Q: The target is the uncharacterized protein YmjA from Escherichia coli: MNHDIPLKYFDIADEYATECAEPVAEAERTPLAHYFQLLLTRLMNNEEISEEAQHEMAAEAGINPVRIDEIAEFLNQWGNE

The starting design is an 84-residue minibinder: SPELEFLRSLMKGMSLKKLRELADLLVTTAKELGLEKEGRRFQRRFQAKYGGVKEENAKGNPRQDIVDFVELVIKENAKLRAAQ

The predicted pose of the binder on its target:
Amino acid sequence: MNHDIPLKYFDIADEYATECAEPVAEAERTPLAHYFQLLLTRLMNNEEISEEAQHEMAAEAGINPVRIDEIAEFLNQWGNE
Amino acid sequence: SPELEFLRSLMKGMSLKKLRELADLLVTTAKELGLEKEGRRFQRRFQAKYGGVKEENAKGNPRQDIVDFVELVIKENAKLRAAQ
């Protein structure tokens, strides 16, 4: 039972997958898209994006929390090209 | 606010092309929060100002326009929550 995750979140998750050190398995793709959805939703709700919030989002989305720091690094440089 | 500071940090160094991609992502999120009208209006205005325009020829401040949109969404979403 997948909730409908808009394609835009898959787009950014796929960009992350091209840059990450540990390859993204196919099963991780939807959890990663869900994590980006949760992150942007918190931003638009004026909710805190603390380290604790990132772990909460990782748990909810079902991504391995070791990816949190790499995702943050990716976002910090996402537009640099 | 810390969340807007995060947004400004995220946009640091972004090209206009990437800012357009970010704007589309934020419009998608606004629509999910029930603010589809606001999202479509912002998307049309952002495209009119910055679509197909080289960065040196852009009229306006796309980063500030994105911040303004996020502030609008935060305000409108707070109203929706208060109305429940």

A: Every structure and binding outcome here comes from prediction, and none has been measured.

Q: Is T28Q something I'd regret ordering, binding-wise?

A: No, predicted binding improves slightly. On the binder's second helix, Gln28 rests against target Pro6, Lys8 and Tyr9, just as threonine does, so the contacts don't explain the gain. T28Q enters the template, the best design so far, on which each new variant is built and against which it is judged.

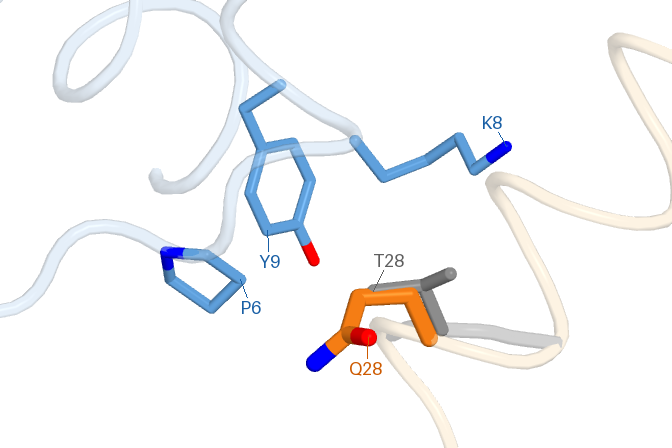
T28Q beside target Pro6, Lys8 and Tyr9, with the old side chain gray, the new one orange and target residues blue. Throughout, dashed lines are the polar contacts of just the one model drawn; the text follows the consensus of the predictions, so the two can differ.

Q: Give a verdict on R81D: tighter, looser, or the same binding?

A: About the same, as modelled. Arg81, on the binder's fourth helix, touches target Asn45 and forms a salt bridge with Glu47, while aspartate finds no lasting partner. That bridge seems dispensable, though new contacts from binder Ser1 and Phe6 may compensate. The template keeps arginine.

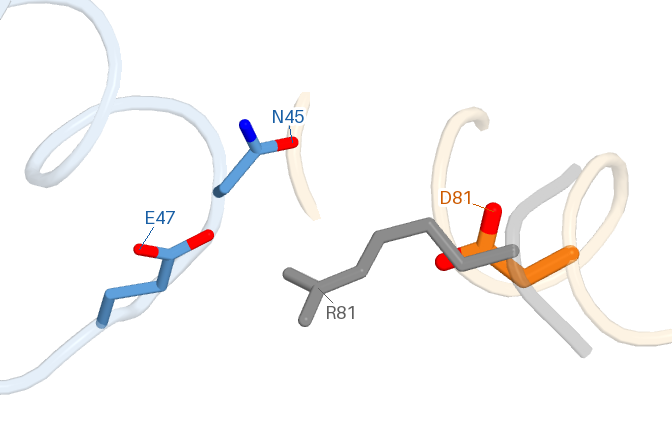
R81D with target Asn45 and Glu47.

Q: Does L26Y make this binder stickier to the target?

A: No, it is predicted to be far less sticky. Leu26, on the binder's second helix, lies against target Met44. With tyrosine there is no reliable model of the complex, so I can only infer that the large ring fits poorly where leucine sits. Leucine stays.

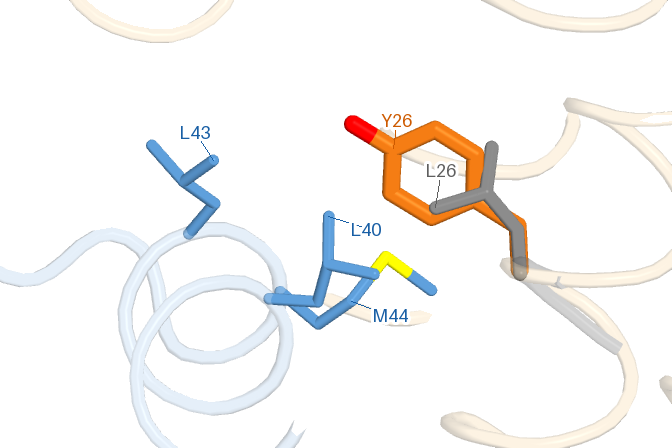
L26Y with target Leu40, Leu43 and Met44.

Q: Suppose someone swaps in E3L. Is that an upgrade for binding?

A: No, a large predicted downgrade, so it is dropped. Glu3, on the binder's first helix, touches target Asn46 and Glu47 and hydrogen-bonds to the backbone of Glu48. Leucine leaves that polar loop for target Met44. Some contacts form elsewhere, but binder Val70 loses target Met44, binder Thr29 loses Leu40, and binder Met14 loses Trp78. Leucine may be pulling the binder out of position as it settles on a nonpolar partner.

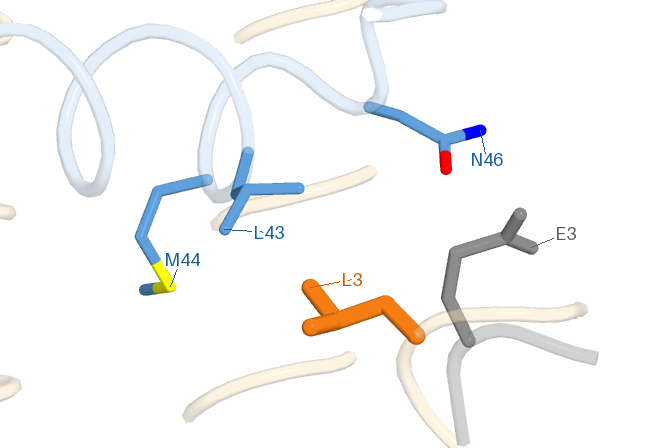
E3L with target Leu43, Met44 and Asn46, the old binder superimposed on the new pose.

Q: True or false: relative to the template, N77Y favors binding.

A: False; it is expected to disfavor binding strongly. Asn77, on the binder's fourth helix, hydrogen-bonds to target Asn45. The tyrosine variant cannot be placed on the target with confidence, perhaps because the ring is too bulky to stand in for a small amide. The template is unchanged.

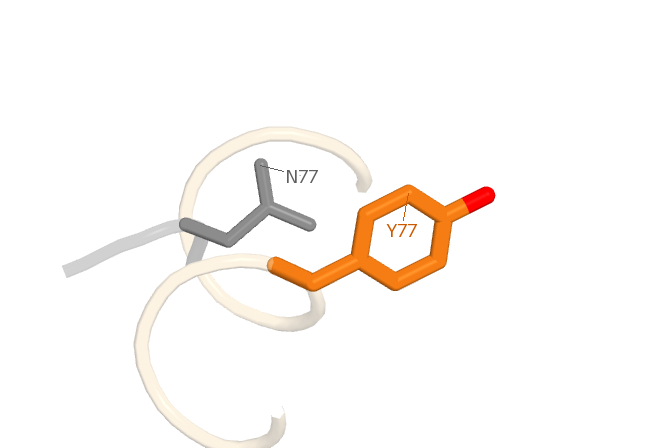
N77Y, the old binder superimposed on the new pose, with no target residue near enough to draw.

Q: I'm deciding whether to order G13N. Does it bind better or worse than the template?

A: Neither, the prediction is about the same. In this binder loop, glycine and asparagine both only graze target Gly79, Asn80 and Glu81. Contacts appear elsewhere, including a hydrogen bond from binder Ser15 to target Glu81, without evident benefit. Glycine stays.

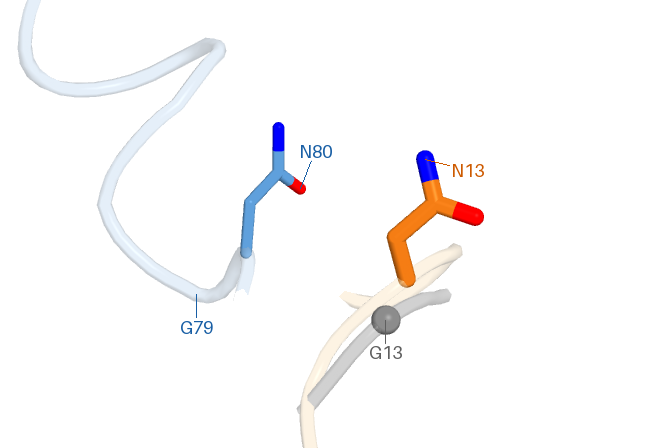
G13N with target Gly79 and Asn80.

Q: Would I regret ordering D24E?

A: Not really; computed binding is essentially unchanged. Asp24, on the binder's second helix, just brushes target Lys8, and the longer glutamate lies against it. Opposite charges often gain little from meeting where water competes for them, which may apply here. The template keeps aspartate.

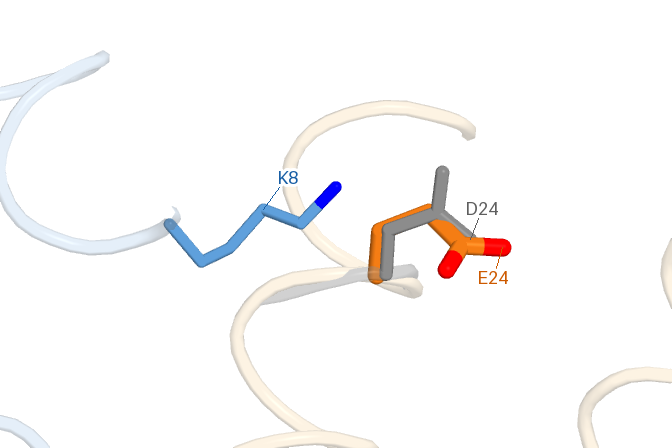
D24E with target Lys8.

Q: What's the verdict on L26I: tighter, looser, or the same?

A: Looser, by prediction. Both side chains touch target Met44, and the variant even adds polar contacts elsewhere, so the contacts don't account for the loss. Isoleucine branches close to the backbone and suits helices less well. Taken with L26Y, this suggests that leucine's particular shape matters, and it stays.

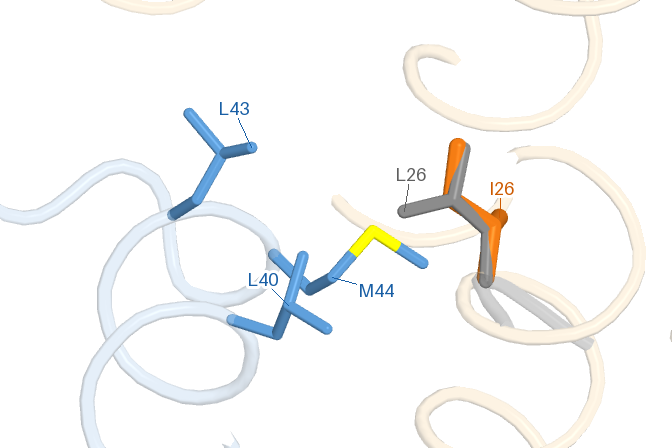
L26I with target Leu40, Leu43 and Met44.

Q: Does E32L make the binder stickier?

A: No, far less sticky in the model. Glu32, on the binder's second helix, leans on target Tyr9 and hydrogen-bonds to both Tyr9 and Gln37. Leucine touches target Pro6 and Gln37 but cannot form those bonds. Along the same helix, binder Leu22, Gln28 and Thr29 lose target Trp78, Tyr9 and Leu40, respectively. Glutamate probably anchors this helix, and the template retains it.

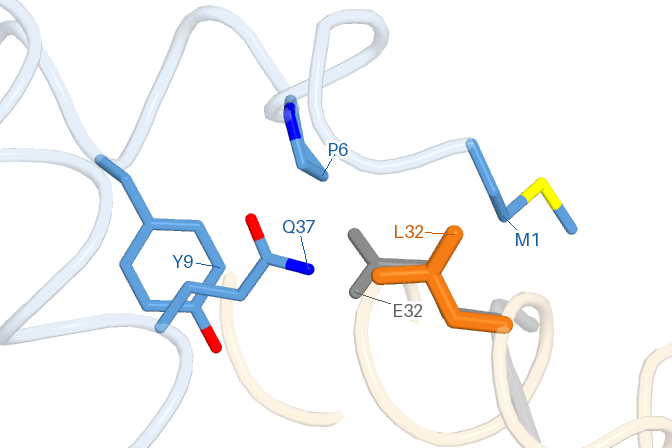
E32L with target Met1, Pro6, Tyr9 and Gln37.

Q: Suppose E3A goes in. Is that an upgrade?

A: Yes, a predicted upgrade. Binder Ala3 still touches target Asn46 but gives up glutamate's contacts with Glu47 and Glu48. Its neighbors gain: binder Ser1 hydrogen-bonds to target Asn46, binder Pro2 meets Glu48, and binder Phe6 reaches Leu39. A small side chain plausibly lets the first helix settle better than glutamate or leucine does, and it removes a negative charge beside an acidic loop. E3A joins T28Q in the template.

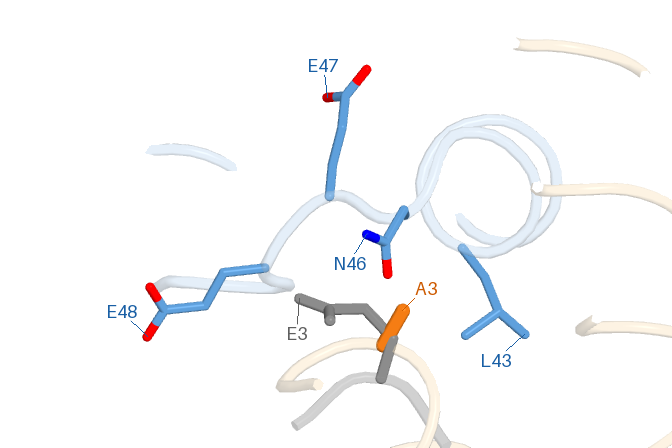
E3A with target Leu43, Asn46, Glu47 and Glu48.

Q: True or false: P2A favors binding over the template.

A: False; modelled binding is about the same. At the start of the binder's first helix, either residue rests against target Glu48, so the proline ring seems unnecessary for that contact. Binder Leu25 loses touch with target Trp78 at no clear cost. Proline stays.

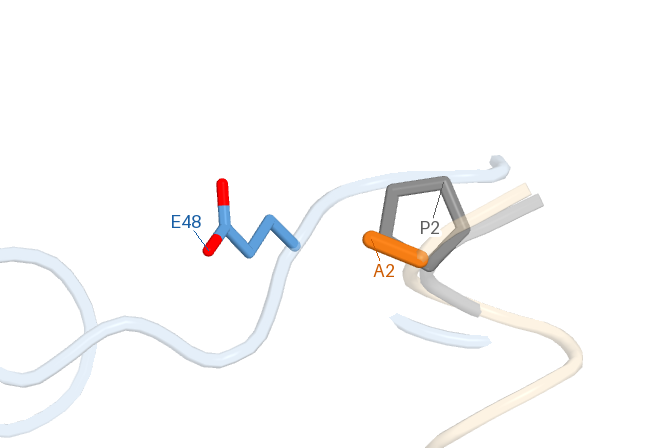
P2A with target Glu48.

Q: I'm considering F6W. Does it bind better or worse than the template?

A: Better, though the predicted gain is slight. Phe6, on the binder's first helix, contacts target Leu39 and Ile49. Tryptophan keeps both and adds target Leu43, which binder Val70 now touches too, while binder Thr29 loses target Thr41. The broader ring likely covers this hydrophobic patch more fully. F6W is carried into the template.

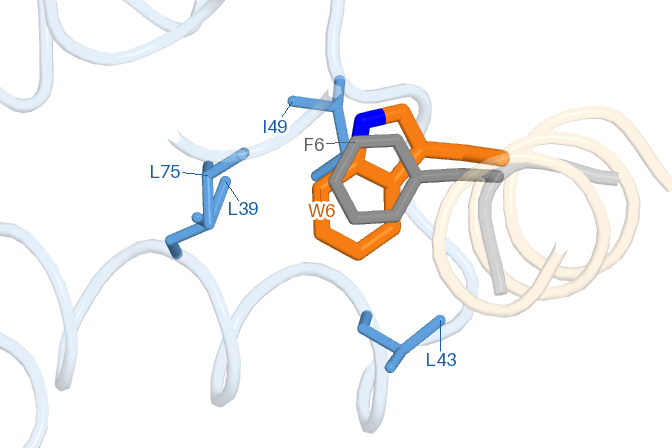
F6W with target Leu39, Leu43, Ile49 and Leu75.

Q: Is I74Q an order I'd regret?

A: Not really; expected binding hardly moves. Ile74, on the binder's fourth helix, sits against target Met44 and Asn46. Glutamine preserves those contacts and adds a hydrogen bond to the backbone of target Leu43. That bond may only repay the cost of taking an amide out of water. The template keeps isoleucine.

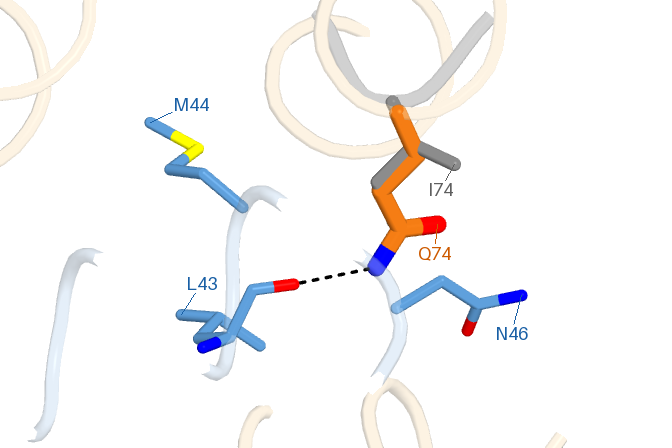
I74Q with target Leu43, Met44 and Asn46.

Q: Your verdict on K31I: tighter, looser, or the same?

A: The same, near enough, in the prediction. Position 31 is on the binder's second helix, but neither lysine nor isoleucine consistently touches the target, which probably explains why removing the charge matters so little. Lysine stays.

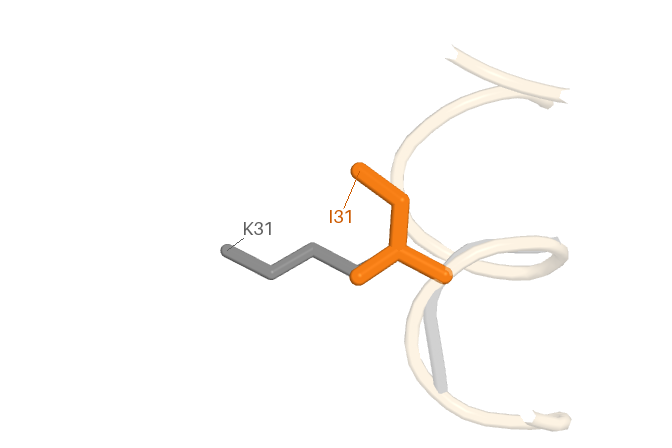
K31I, with no target residue near enough to draw.

Q: Is the binder stickier with Q28D?

A: No, it is computed to be far less sticky. Binder Gln28 spans target Pro6, Lys8 and Tyr9, whereas aspartate engages only Lys8, with a salt bridge. Binder Glu32 also loses its hold on target Tyr9, hydrogen bond included, and binder Leu25 loses target Ile12. Threonine and glutamine both cover the wider patch, which appears to be worth more than the charge pair. The template keeps glutamine.

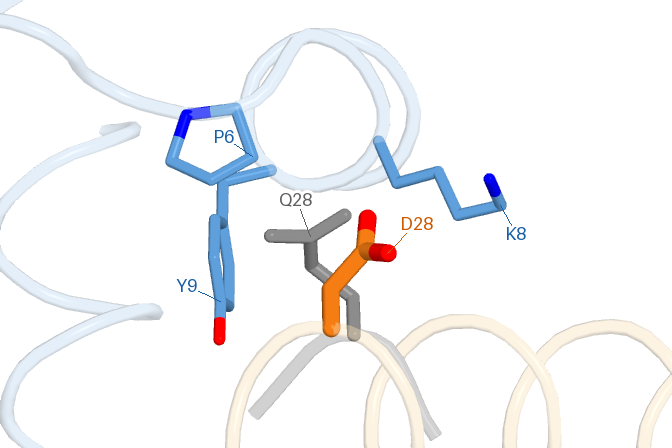
Q28D with target Pro6, Lys8 and Tyr9.

Q: If someone swaps in A3T, is that an upgrade?

A: No, a predicted downgrade. Binder Ala3 simply touches target Asn46, while threonine hydrogen-bonds to it and to the backbone of target Leu43. However, binder Trp6 loses target Leu39 and Ile49, and binder Leu7 loses Leu43. The new bonds seem to come at the expense of hydrophobic packing, again suggesting that a very small residue fits best. Alanine stays.

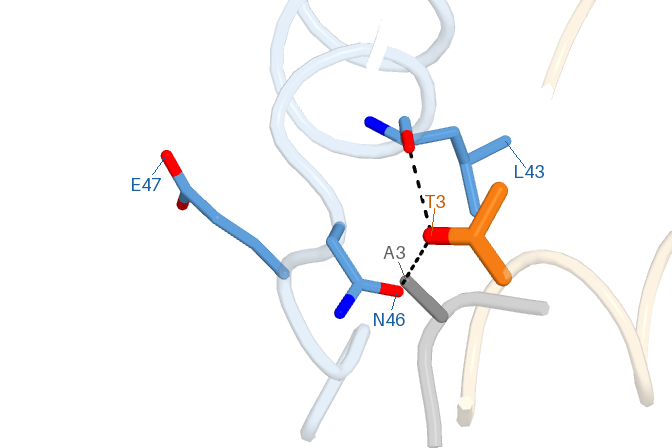
A3T with target Leu43, Asn46 and Glu47.

Q: True or false: N77Q favors binding relative to the template.

A: False; predicted binding is largely unaffected. Binder Gln77 hydrogen-bonds to target Asn45 as asparagine does, although binder Arg81 loses its own bond to that residue. The site apparently accepts either amide. The substitution is not adopted.

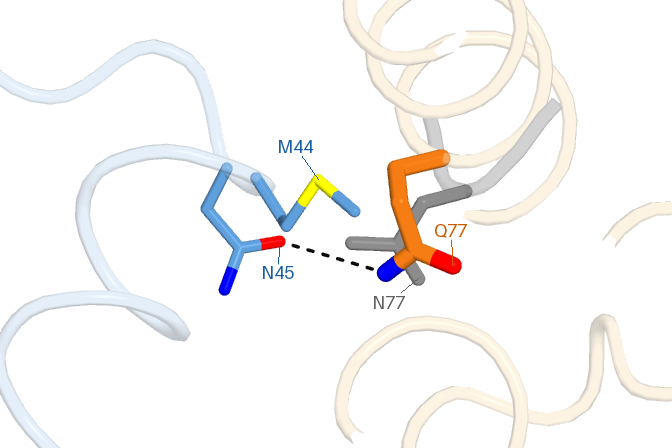
N77Q with target Met44 and Asn45.

Q: I'm weighing an order of N77L. Better or worse than the template?

A: Worse; modelled binding drops slightly. Leucine trades the hydrogen bond to target Asn45 for contact with Met44, and binder Val70 loses target Leu43. The nonpolar contact may partly offset the missing bond, with leucine easier to accommodate than tyrosine. Asparagine stays.

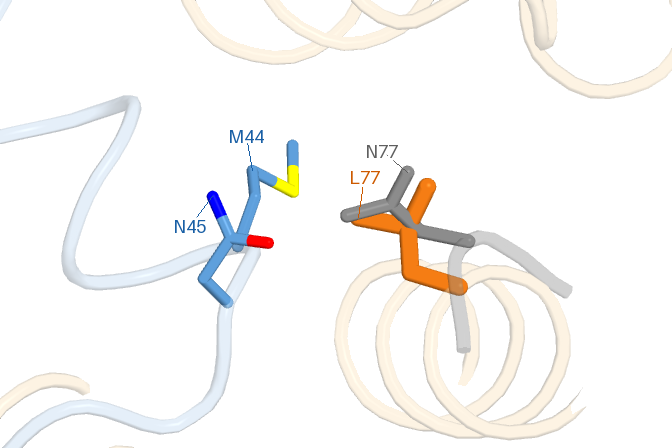
N77L with target Met44 and Asn45.

Q: Which design is best overall?

A: The E3A/F6W/T28Q variant, which is predicted to bind far better than the starting design and has a confidently modelled interface. Its sequence is: SPALEWLRSLMKGMSLKKLRELADLLVQTAKELGLEKEGRRFQRRFQAKYGGVKEENAKGNPRQDIVDFVELVIKENAKLRAAQ

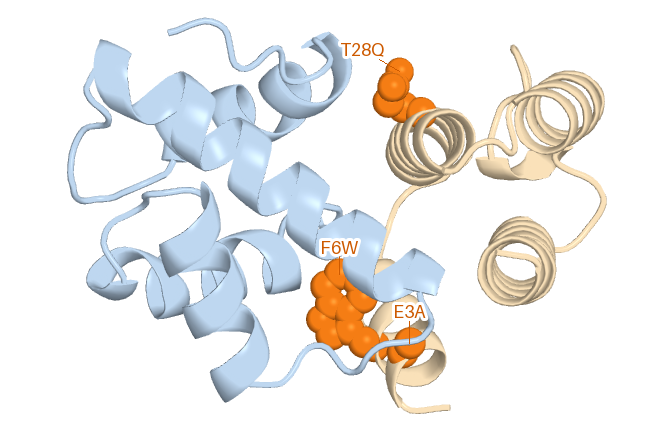
The whole final complex, with the target pale blue, the binder pale orange and the side chains from E3A/F6W/T28Q as orange spheres.

Q: What does this target want from a binder?

A: The predictions favor a hydrophobic center with polar anchors around it. Binder Leu26, Leu33, Val70, Val73 and Ile74 gather around target Met44, with leucine preferred at 26 and glutamine tolerated at 74. Binder Met14, Lys18 and Leu22 meet target Trp78, though those positions are untested. The binder's first helix does best with a tiny side chain at 3 and a broad aromatic at 6, over target Leu39, Leu43 and Ile49.

Among the polar positions, they favor a neutral residue at binder 28 spanning target Pro6, Lys8 and Tyr9, glutamate at binder 32 bonding to target Tyr9 and Gln37, and an amide at binder 77 for target Asn45. Binder positions 2, 13, 24, 31 and 81 are indifferent to the substitutions tried.

They disfavor tyrosine at binder 26 or 77, isoleucine at 26, leucine or threonine at 3, aspartate at 28, and leucine at 32 or, more mildly, 77. An added hydrogen bond or salt bridge is a poor predicted trade here when it costs the packing around it.